Side-chain recognition between a nanobody and an mRNA interferase

The target is an mRNA interferase from Verrucomicrobiota, a member of a class of enzymes that cleave messenger RNA. The sequence used here may represent one domain of the protein.

Target sequence: MNPSVITKINSFEVWLADFGFIGKIRPVLILSIPQENDARNLVVVLPLTSQIRGLRGEVNIGKPKWLPKQSAVNIQGIASIDANKLVRKMGKLTDSQITNIKEKLCEYLSL

The binder is a nanobody (VHH) of 120 residues.

Starting design: EVQLAESGGGLVEPGGSLRLSCAASGRTSGIIFLGWGRQAPGKQRELVATIVRDYFKEYVDSVKGRFTISRDNAKNTVYLQMNSLKPEDTAVYYCNAQVRSGRLYFAESWGQGTQVTVSS

The two are predicted to dock like this:
């Protein structure tokens, strides 16, 4: 019997999320996770899209090896979801991608 | 805790087929997804096929069209149908489960492995 490896969900990782309706399993970028003592088990996420249109709030991340298609982060789709919806880690963004997303997020949220 | 037991490995000629099985036992209600990995001599272990629920399947490019992952309705057994086998598929094949372990934590479990050897 092999020992189990314990893994924690972290910010700026990309995970598959199950949105609860049939056929709607899609990648999301994690922005925020709950603290240990928070009453709600919610993560703040940005969905990924392969339908890149150059719209305000789209941040192109190319086609990393862990994604099947060229993709962008959709800031306009910012949402919170139950952490129980996260099903599998896909990968992590580069530091430069994270910096760019943070800048676009601040612009979008007028911070 | 989840225990995984693989079976179905063996020696096969190029172009042949094998069907691997993995029986999961223990705290199976916490399983989020199941998969198959492999480790060839001198290489790192790699996931080659995964399944979420009983329908969302992903494969690495090197096995697409040749390997099929499936799961029975009881969700305690996962299969890997391997067709058109090539010598580069030679490896120890491991069943993989990701199990919720807490609020933000997942435990990954691997089975003991089953040897697949493809040689002429």
């Amino acid at each position: 019997m092999n020992p189990s490896v314990i893994t924690k969900i972290n910010s700026f990782e990309v995970w598959l999320a199950d949105f609860g309706f049939i056929g709607k399993i899609r990648p999301v970028l994690i922005l925020s996770i709950p603290q240990e003592n928070d009453a709600r088990n919610l993560v703040v996420v940005l969905p990924l899209t392969s339908q890149i249109r150059g719209l305000r709030g789209e941040v192109n991340i190319g086609k990393p090896k862990w994604l099947p298609k060229q993709s962008a982060v959709n800031i306009q789709g910012i949402a919170s979801i139950d952490a129980n919806k996260l099903v599998r880690k896909m990968g992590k963004l580069t530091d430069s991608q994270i910096t760019n997303i943070k800048e676009k997020l601040c612009e979008y949220l007028s911070l | 805790e989840v225990q995984l037991a693989e079976s179905g490995g063996g020696l096969v000629e190029p172009g042949g087929s094998l069907r691997l099985s993995c029986a999961a036992s223990g705290r199976t209600s916490g399983i989020i997804f199941l998969g198959w990995g492999r480790q060839a001599p001198g290489k790192q272990r790699e996931l080659v096929a995964t399944i979420v629920r009983d329908y969302f399947k992903e494969y690495v490019d090197s096995v697409k069209g040749r390997f099929t992952i499936s799961r029975d309705n009881a969700k305690n057994t996962v299969y890997l149908q391997m067709n058109s086998l090539k010598p580069e598929d030679t490896a120890v094949y491991y069943c993989n489960a990701q199990v919720r372990s807490g609020r933000l934590y997942f435990a990954e479990s691997w089975g003991q492995g089953t040897q697949v050897t493809v040689s002429s």

Residues are numbered sequentially along each chain, not by an antibody convention. On the target, the site takes in the N-terminal strand from V5 to K8, the neighbouring I9, W15, L16, D18 and I25, the loop from P34 to N41, and the stretch from A83 to K89. The binder's CDR3 pairs with the N-terminal strand through backbone hydrogen bonds, while CDR1 and CDR2 lie against the target's I25, V87 and R88.

Every structure and every effect on binding described here is computed by a model, and none is measured. Each mutant is made from, and compared with, the best design so far. Substitutions are always in the binder.

1. F106Y adds a hydroxyl to a CDR3 ring that packs on the target's I9 and W15, at a position whose backbone pairs with T7. Predicted binding is essentially unchanged, and the starting design is kept. Tyrosine preserves these contacts and also leans on T7, while the binder's L104 loses its packing on the target's K8 and I9. The shared aromatic ring probably does the work, with no net benefit from the hydroxyl.

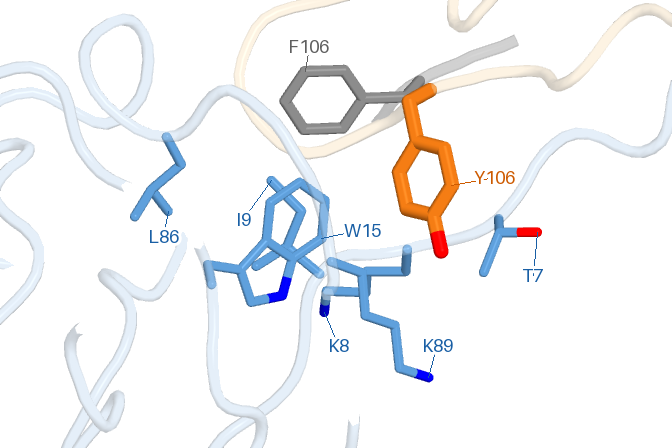
F106Y beside target residues T7, I9 and W15, with the old side chain in gray, the new one in orange and the target's residues in blue. Throughout, dashed lines are the polar contacts of just the one model drawn; only those that persist from model to model count as bonds in the text.

2. I32A and R100K are made together. In CDR1, I32 rests on the target's V87; in CDR3, R100 hydrogen-bonds to the target's backbone at A83 and N84 and packs on N84. The mutant is a far better predicted binder, and both substitutions are carried forward. Alanine still touches V87, and lysine keeps the bond to N84. CDR2 gains contacts, with R53 against the target's G20 and Y55 against I22 and the backbone of F21. Less bulk may let the binder settle more closely, but this mutant cannot divide the credit between the substitutions.

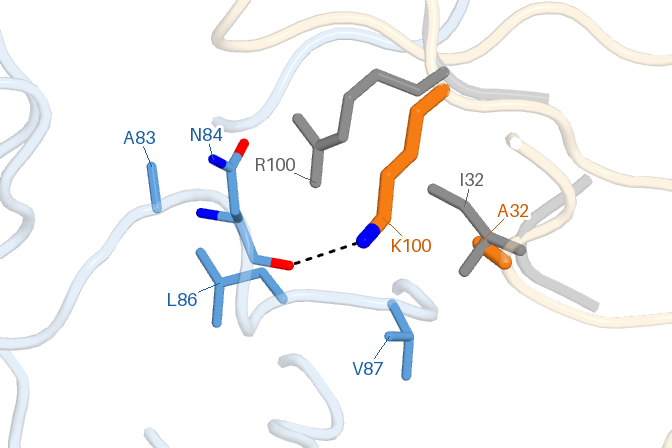
I32A and R100K with target residues A83, N84, L86 and V87.

3. L104T shortens a CDR3 leucine that packs among the target's K8, I9, I33 and P34 and forms a backbone hydrogen bond with I9. The substitution is predicted to weaken binding and is set aside. Threonine retains the backbone bond and touches I9 and P34, but no longer reaches K8 or I33. A small, partly polar side chain probably underfills this largely hydrophobic recess.

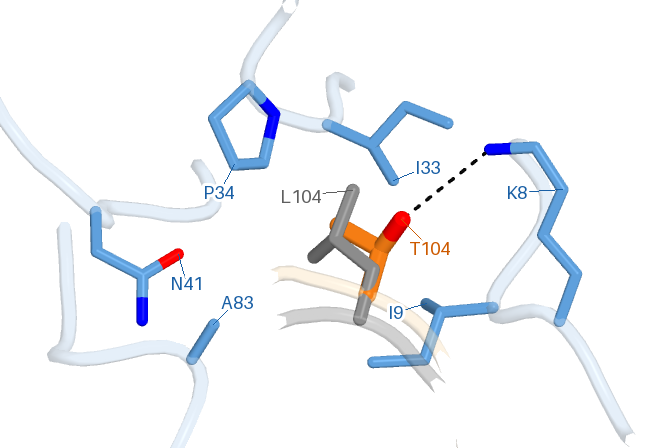
L104T with target residues K8, I9, I33 and P34.

4. V52Y and F106L are combined. V52, in CDR2, sits against the target's I25 and V87, while F106 now packs on I9, W15 and V87. The result is a much poorer predicted binder, and neither substitution is kept. The model cannot place this mutant on the target with confidence, so there are no new contacts to interpret. Crowding at position 52, loss of the ring at 106, or both could be responsible.

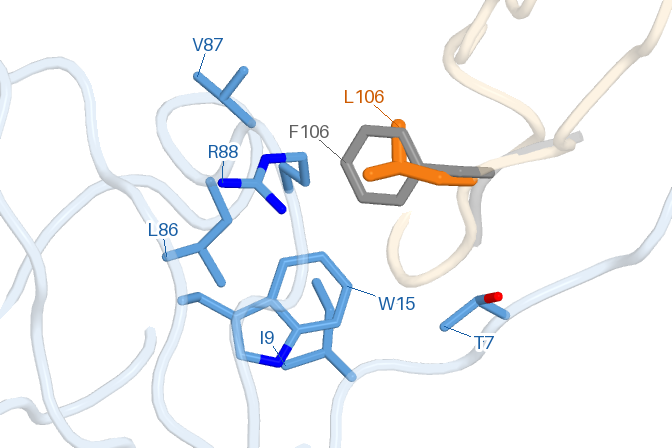
F106L with target residues T7, I9, W15 and V87.

5. L104E puts a carboxylate in place of the leucine that lies against the target's K8, I9, I33 and P34. Binding is predicted to weaken greatly, and leucine stays. Glutamate keeps the backbone bond with I9 but gives up the leucine's packing, instead touching and hydrogen-bonding to the target's Q35. The binder's K100 and R103 also lose bonds to the target's N84 and N41, respectively. As with threonine, the likely cost is a poorly filled hydrophobic recess, which one new polar contact does not repay.

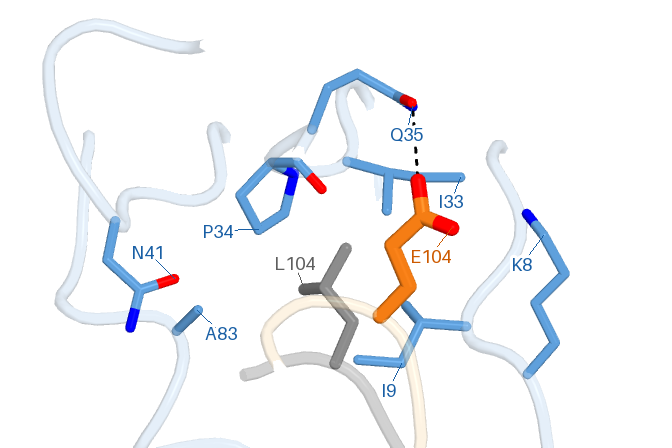
L104E with target residues K8, I9, I33, P34 and Q35.

6. F106L, this time alone, replaces the ring that spans the target's I9, W15 and V87. This mutant is a poorer predicted binder and is dropped. Leucine keeps the backbone bond with T7, but of those three residues it reaches only W15. Hydrophobic character alone seems insufficient without the breadth of a ring. The loss is milder than in mutant 4, which suggests that V52Y contributed there.

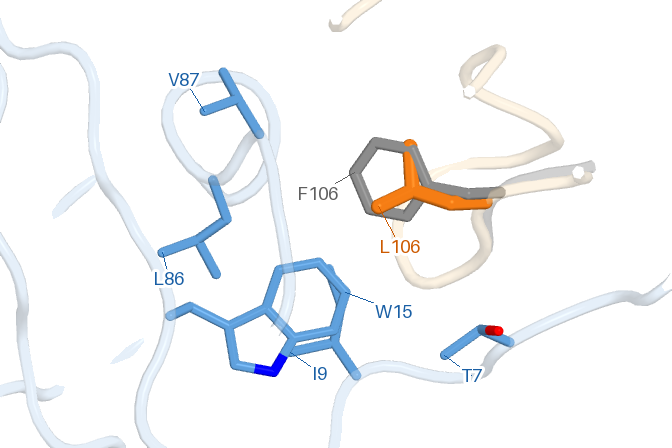
F106L with target residues T7, I9, W15 and V87.

7. A32L enlarges the CDR1 side chain that touches the target's V87. A large weakening of binding is predicted, so alanine remains. Leucine still meets V87, but the binder's R53 loses its packing on the target's D18 and G20, and K100 trades its bond to the backbone of N84 for one to the side chain. Extra bulk here probably displaces the neighbouring loops, consistent with the gain that accompanied the removal of isoleucine.

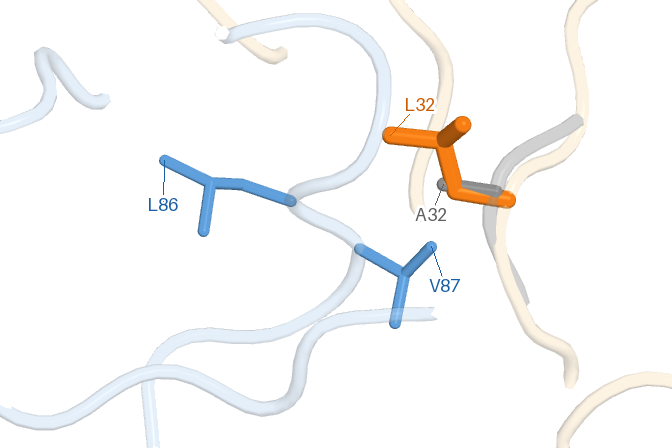
A32L with target residues L86 and V87.

8. F106A cuts the ring lying on the target's I9, W15 and V87 down to a methyl group. The mutant is a far poorer predicted binder and is discarded. The backbone bond with T7 survives, but packing shrinks to W15 alone. Phenylalanine and tyrosine thus fare alike, leucine less well and alanine least well, as expected if the side chain must cover a broad hydrophobic patch.

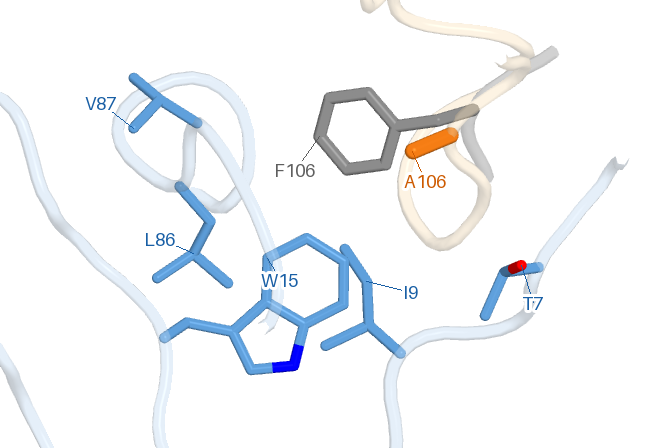
F106A with target residues T7, I9, W15 and V87.

9. E58V and E108Y replace two glutamates. E58, in CDR2, forms a salt bridge with the target's R88; E108, in CDR3, packs on V5 and pairs with its backbone. Together the substitutions are predicted to weaken binding, and neither is retained. Valine only grazes R88, while tyrosine keeps the backbone bond but shifts its packing to T7. The binder's R53 and Y55 also lose contacts. The missing salt bridge is a plausible cost, although neither substitution is tested alone.

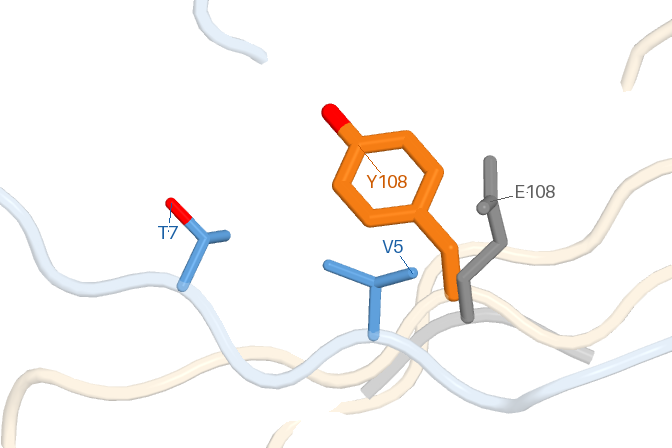
E108Y with target residues V5 and T7.

10. V52W installs an indole where valine fits against the target's I25 and V87. Predicted binding weakens, and valine is kept. Tryptophan touches the target's K85 and V87 but leaves I25. The binder's A32, F33 and R53 lose their packing on V87, R88 and D18, respectively. The ring appears too large for this space, which may also apply to the tyrosine of mutant 4.

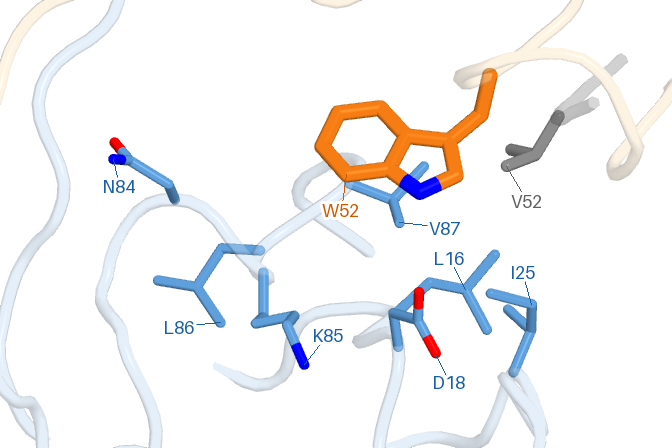
V52W with target residues D18, I25, K85 and V87.

11. Y105W enlarges a CDR3 ring that lies on the target's I6 and K8. The mutant is a poorer predicted binder and is not adopted. Tryptophan keeps both contacts and adds T7, and the binder gains backbone hydrogen bonds to the target's N2 and S4, while R53 loses its contact with G20. These changes do not readily explain the outcome, and they show that added contacts need not improve a design.

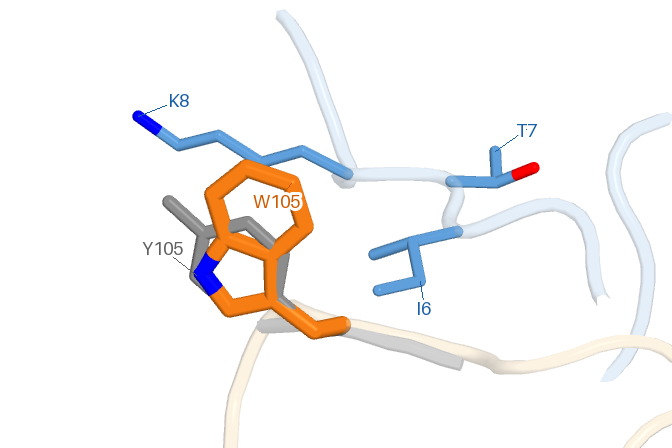
Y105W with target residues I6, T7 and K8.

12. R103P replaces a CDR3 arginine that hydrogen-bonds to the target's backbone at Q35 and D38 and both bonds to and packs on N41. The substitution is predicted to weaken binding, so arginine stays. Proline retains only the packing on N41. It has no hydrogen-bond donor, whereas a guanidinium group can serve several loop carbonyls at once, which probably accounts for the difference.

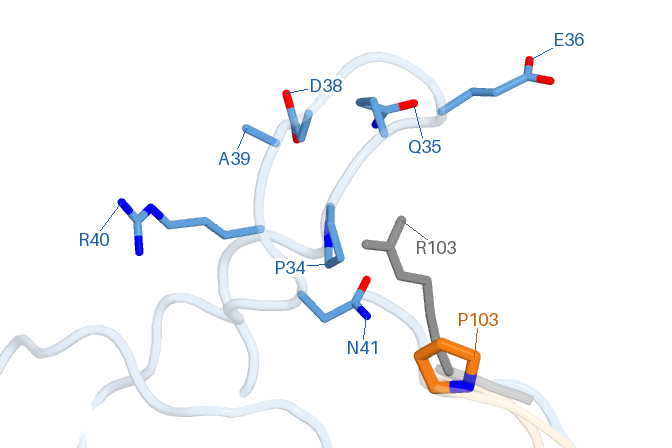
R103P with target residues Q35, D38 and N41.

13. Q98W alters a CDR3 glutamine that makes only glancing contact with the target's T7. This mutant is a better predicted binder and becomes the best design so far. Tryptophan packs on the target's W15, R88 and K89, and the binder's F33 gains contacts with L16 and V87, although R53 and Y55 lose some around G20 to G23. The indole probably fills unused space, lying against another aromatic ring and the hydrocarbon stems of two basic residues.

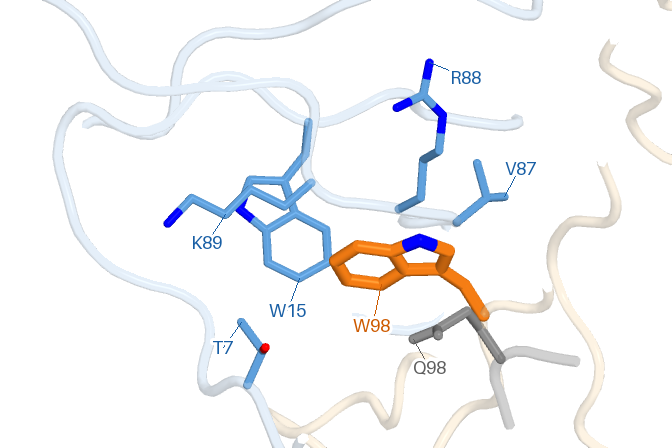
Q98W with target residues T7, W15, R88 and K89.

14. K100R restores the original arginine where lysine packs on the target's N84 and bonds to its backbone. No appreciable change in binding is predicted, and lysine is retained. Arginine bonds to the backbone of both N84 and L86, so either long, basic donor seems adequate. This points to I32A as the main source of the gain in mutant 2, though the binder now also carries W98.

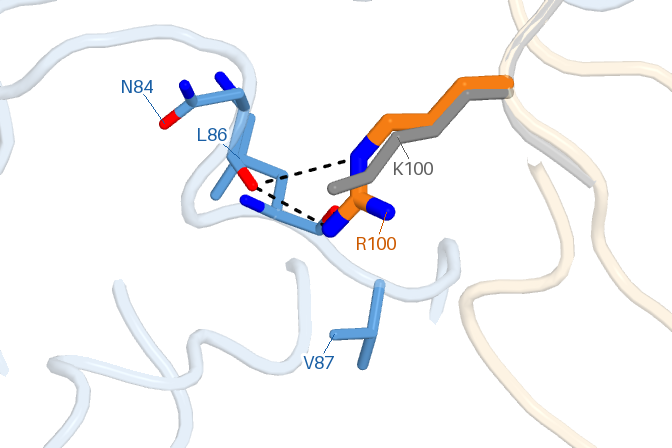
K100R with target residues N84, L86 and V87.

15. A32T adds a hydroxyl and a methyl group to the alanine resting on the target's V87. The substitution is predicted to strengthen binding and is carried forward. Threonine keeps the packing and adds a hydrogen bond to the backbone of V87. It appears compact enough to avoid the crowding inferred for leucine and isoleucine, while supplying a polar partner that alanine cannot.

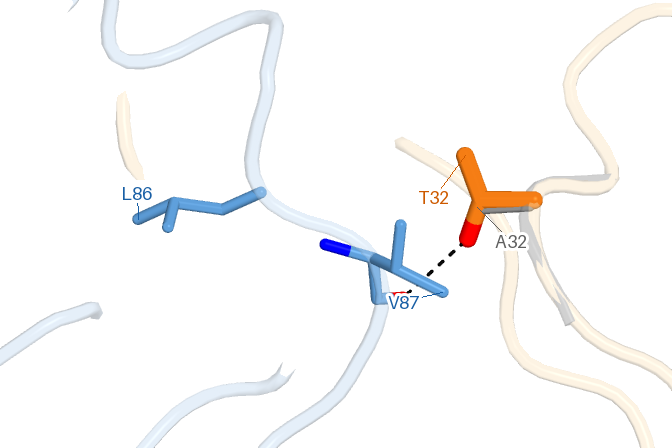
A32T with target residues L86 and V87.

16. Y55F removes the hydroxyl from a CDR2 ring that packs on the target's I22 and I25. The mutant is neither a better nor a poorer predicted binder, and tyrosine remains. Phenylalanine makes the same contacts. The binder's Y55 had already lost its bonds to the target's backbone in mutant 13, so the ring is probably what matters now.

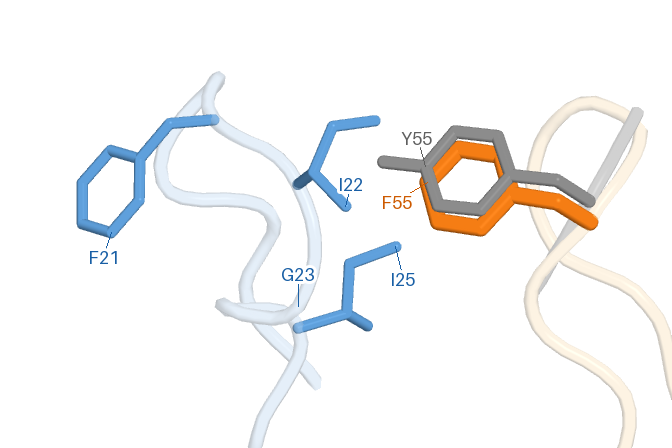
Y55F with target residues I22 and I25.

17. W98Y exchanges the indole, which now contacts the target's T7, W15, R88 and K89, for a phenol. Weaker binding is predicted, and tryptophan is kept. Tyrosine holds W15, R88 and K89 but misses T7, while the binder's F33 and L104 lose their packing on V87 and I9, respectively. The larger ring system seems to fill this space more completely.

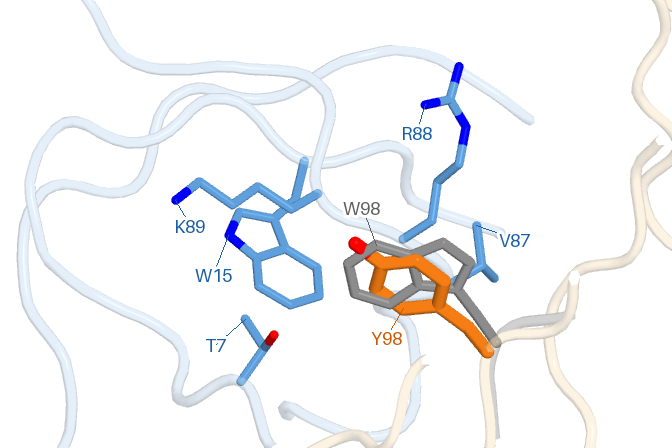
W98Y with target residues T7, W15, R88 and K89.

18. S109T adds a methyl group to a CDR3 serine that hydrogen-bonds to the target's S4. Predicted binding stays about the same, and serine is kept. Threonine makes the same bond, although the binder's E1 loses its own bond to S4 and L104 its contact with K8. Either small hydroxyl side chain appears to serve at this edge of the site.

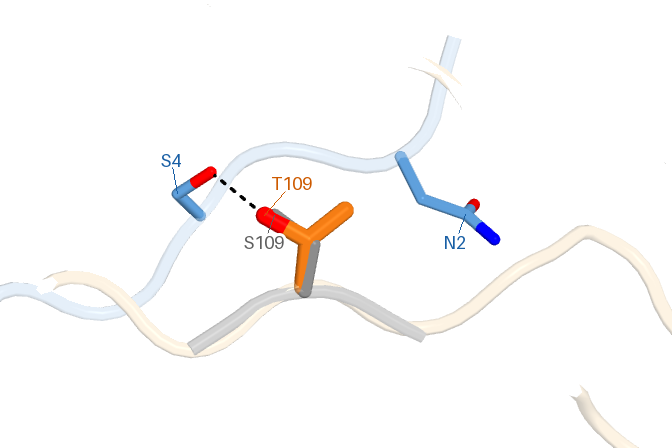
S109T with target residues N2 and S4.

The best design overall is mutant 15, which differs from the start by I32T, Q98W and R100K. It is a far better predicted binder than the starting design, and its interface is modelled with confidence.

Final design: EVQLAESGGGLVEPGGSLRLSCAASGRTSGITFLGWGRQAPGKQRELVATIVRDYFKEYVDSVKGRFTISRDNAKNTVYLQMNSLKPEDTAVYYCNAWVKSGRLYFAESWGQGTQVTVSS

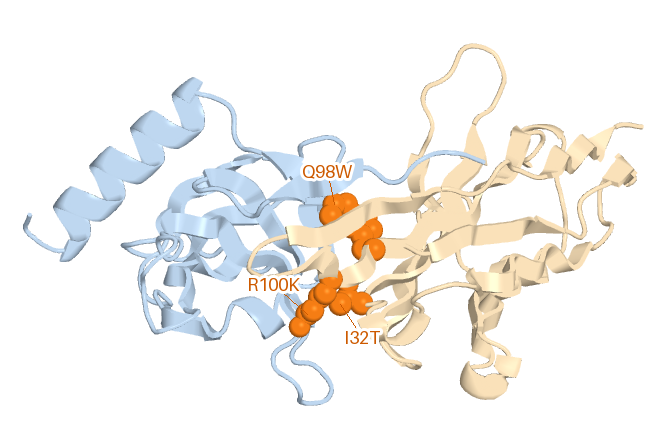
The whole final complex, with the target in pale blue, the binder in pale orange and the side chains that differ from the start as orange spheres.

For this target, the predictions favor a CDR3 that pairs with the backbone of V5, T7 and I9 and fills the hydrophobic surfaces alongside. In the binder, that means phenylalanine or tyrosine at 106 over the target's I9 and W15, tryptophan at 98 against W15, R88 and K89, and leucine at 104 beside I9 and P34. Next to the target's V87, they favor compact side chains: valine at 52, and threonine at 32, where it can also bond to the backbone. Arginine at 103 suits the carbonyls of the target's Q35 to D38 loop, and lysine or arginine at 100 suits the backbone of N84. Position 55 accepts tyrosine or phenylalanine, and position 109 serine or threonine.

The predictions disfavor bulk at binder positions 32 and 52, polar or acidic replacements at 104, smaller side chains at 98 and 106, proline at 103 and tryptophan at 105. They also argue against replacing the glutamates at 58 and 108 together with valine and tyrosine, although the separate roles of those two positions remain unresolved.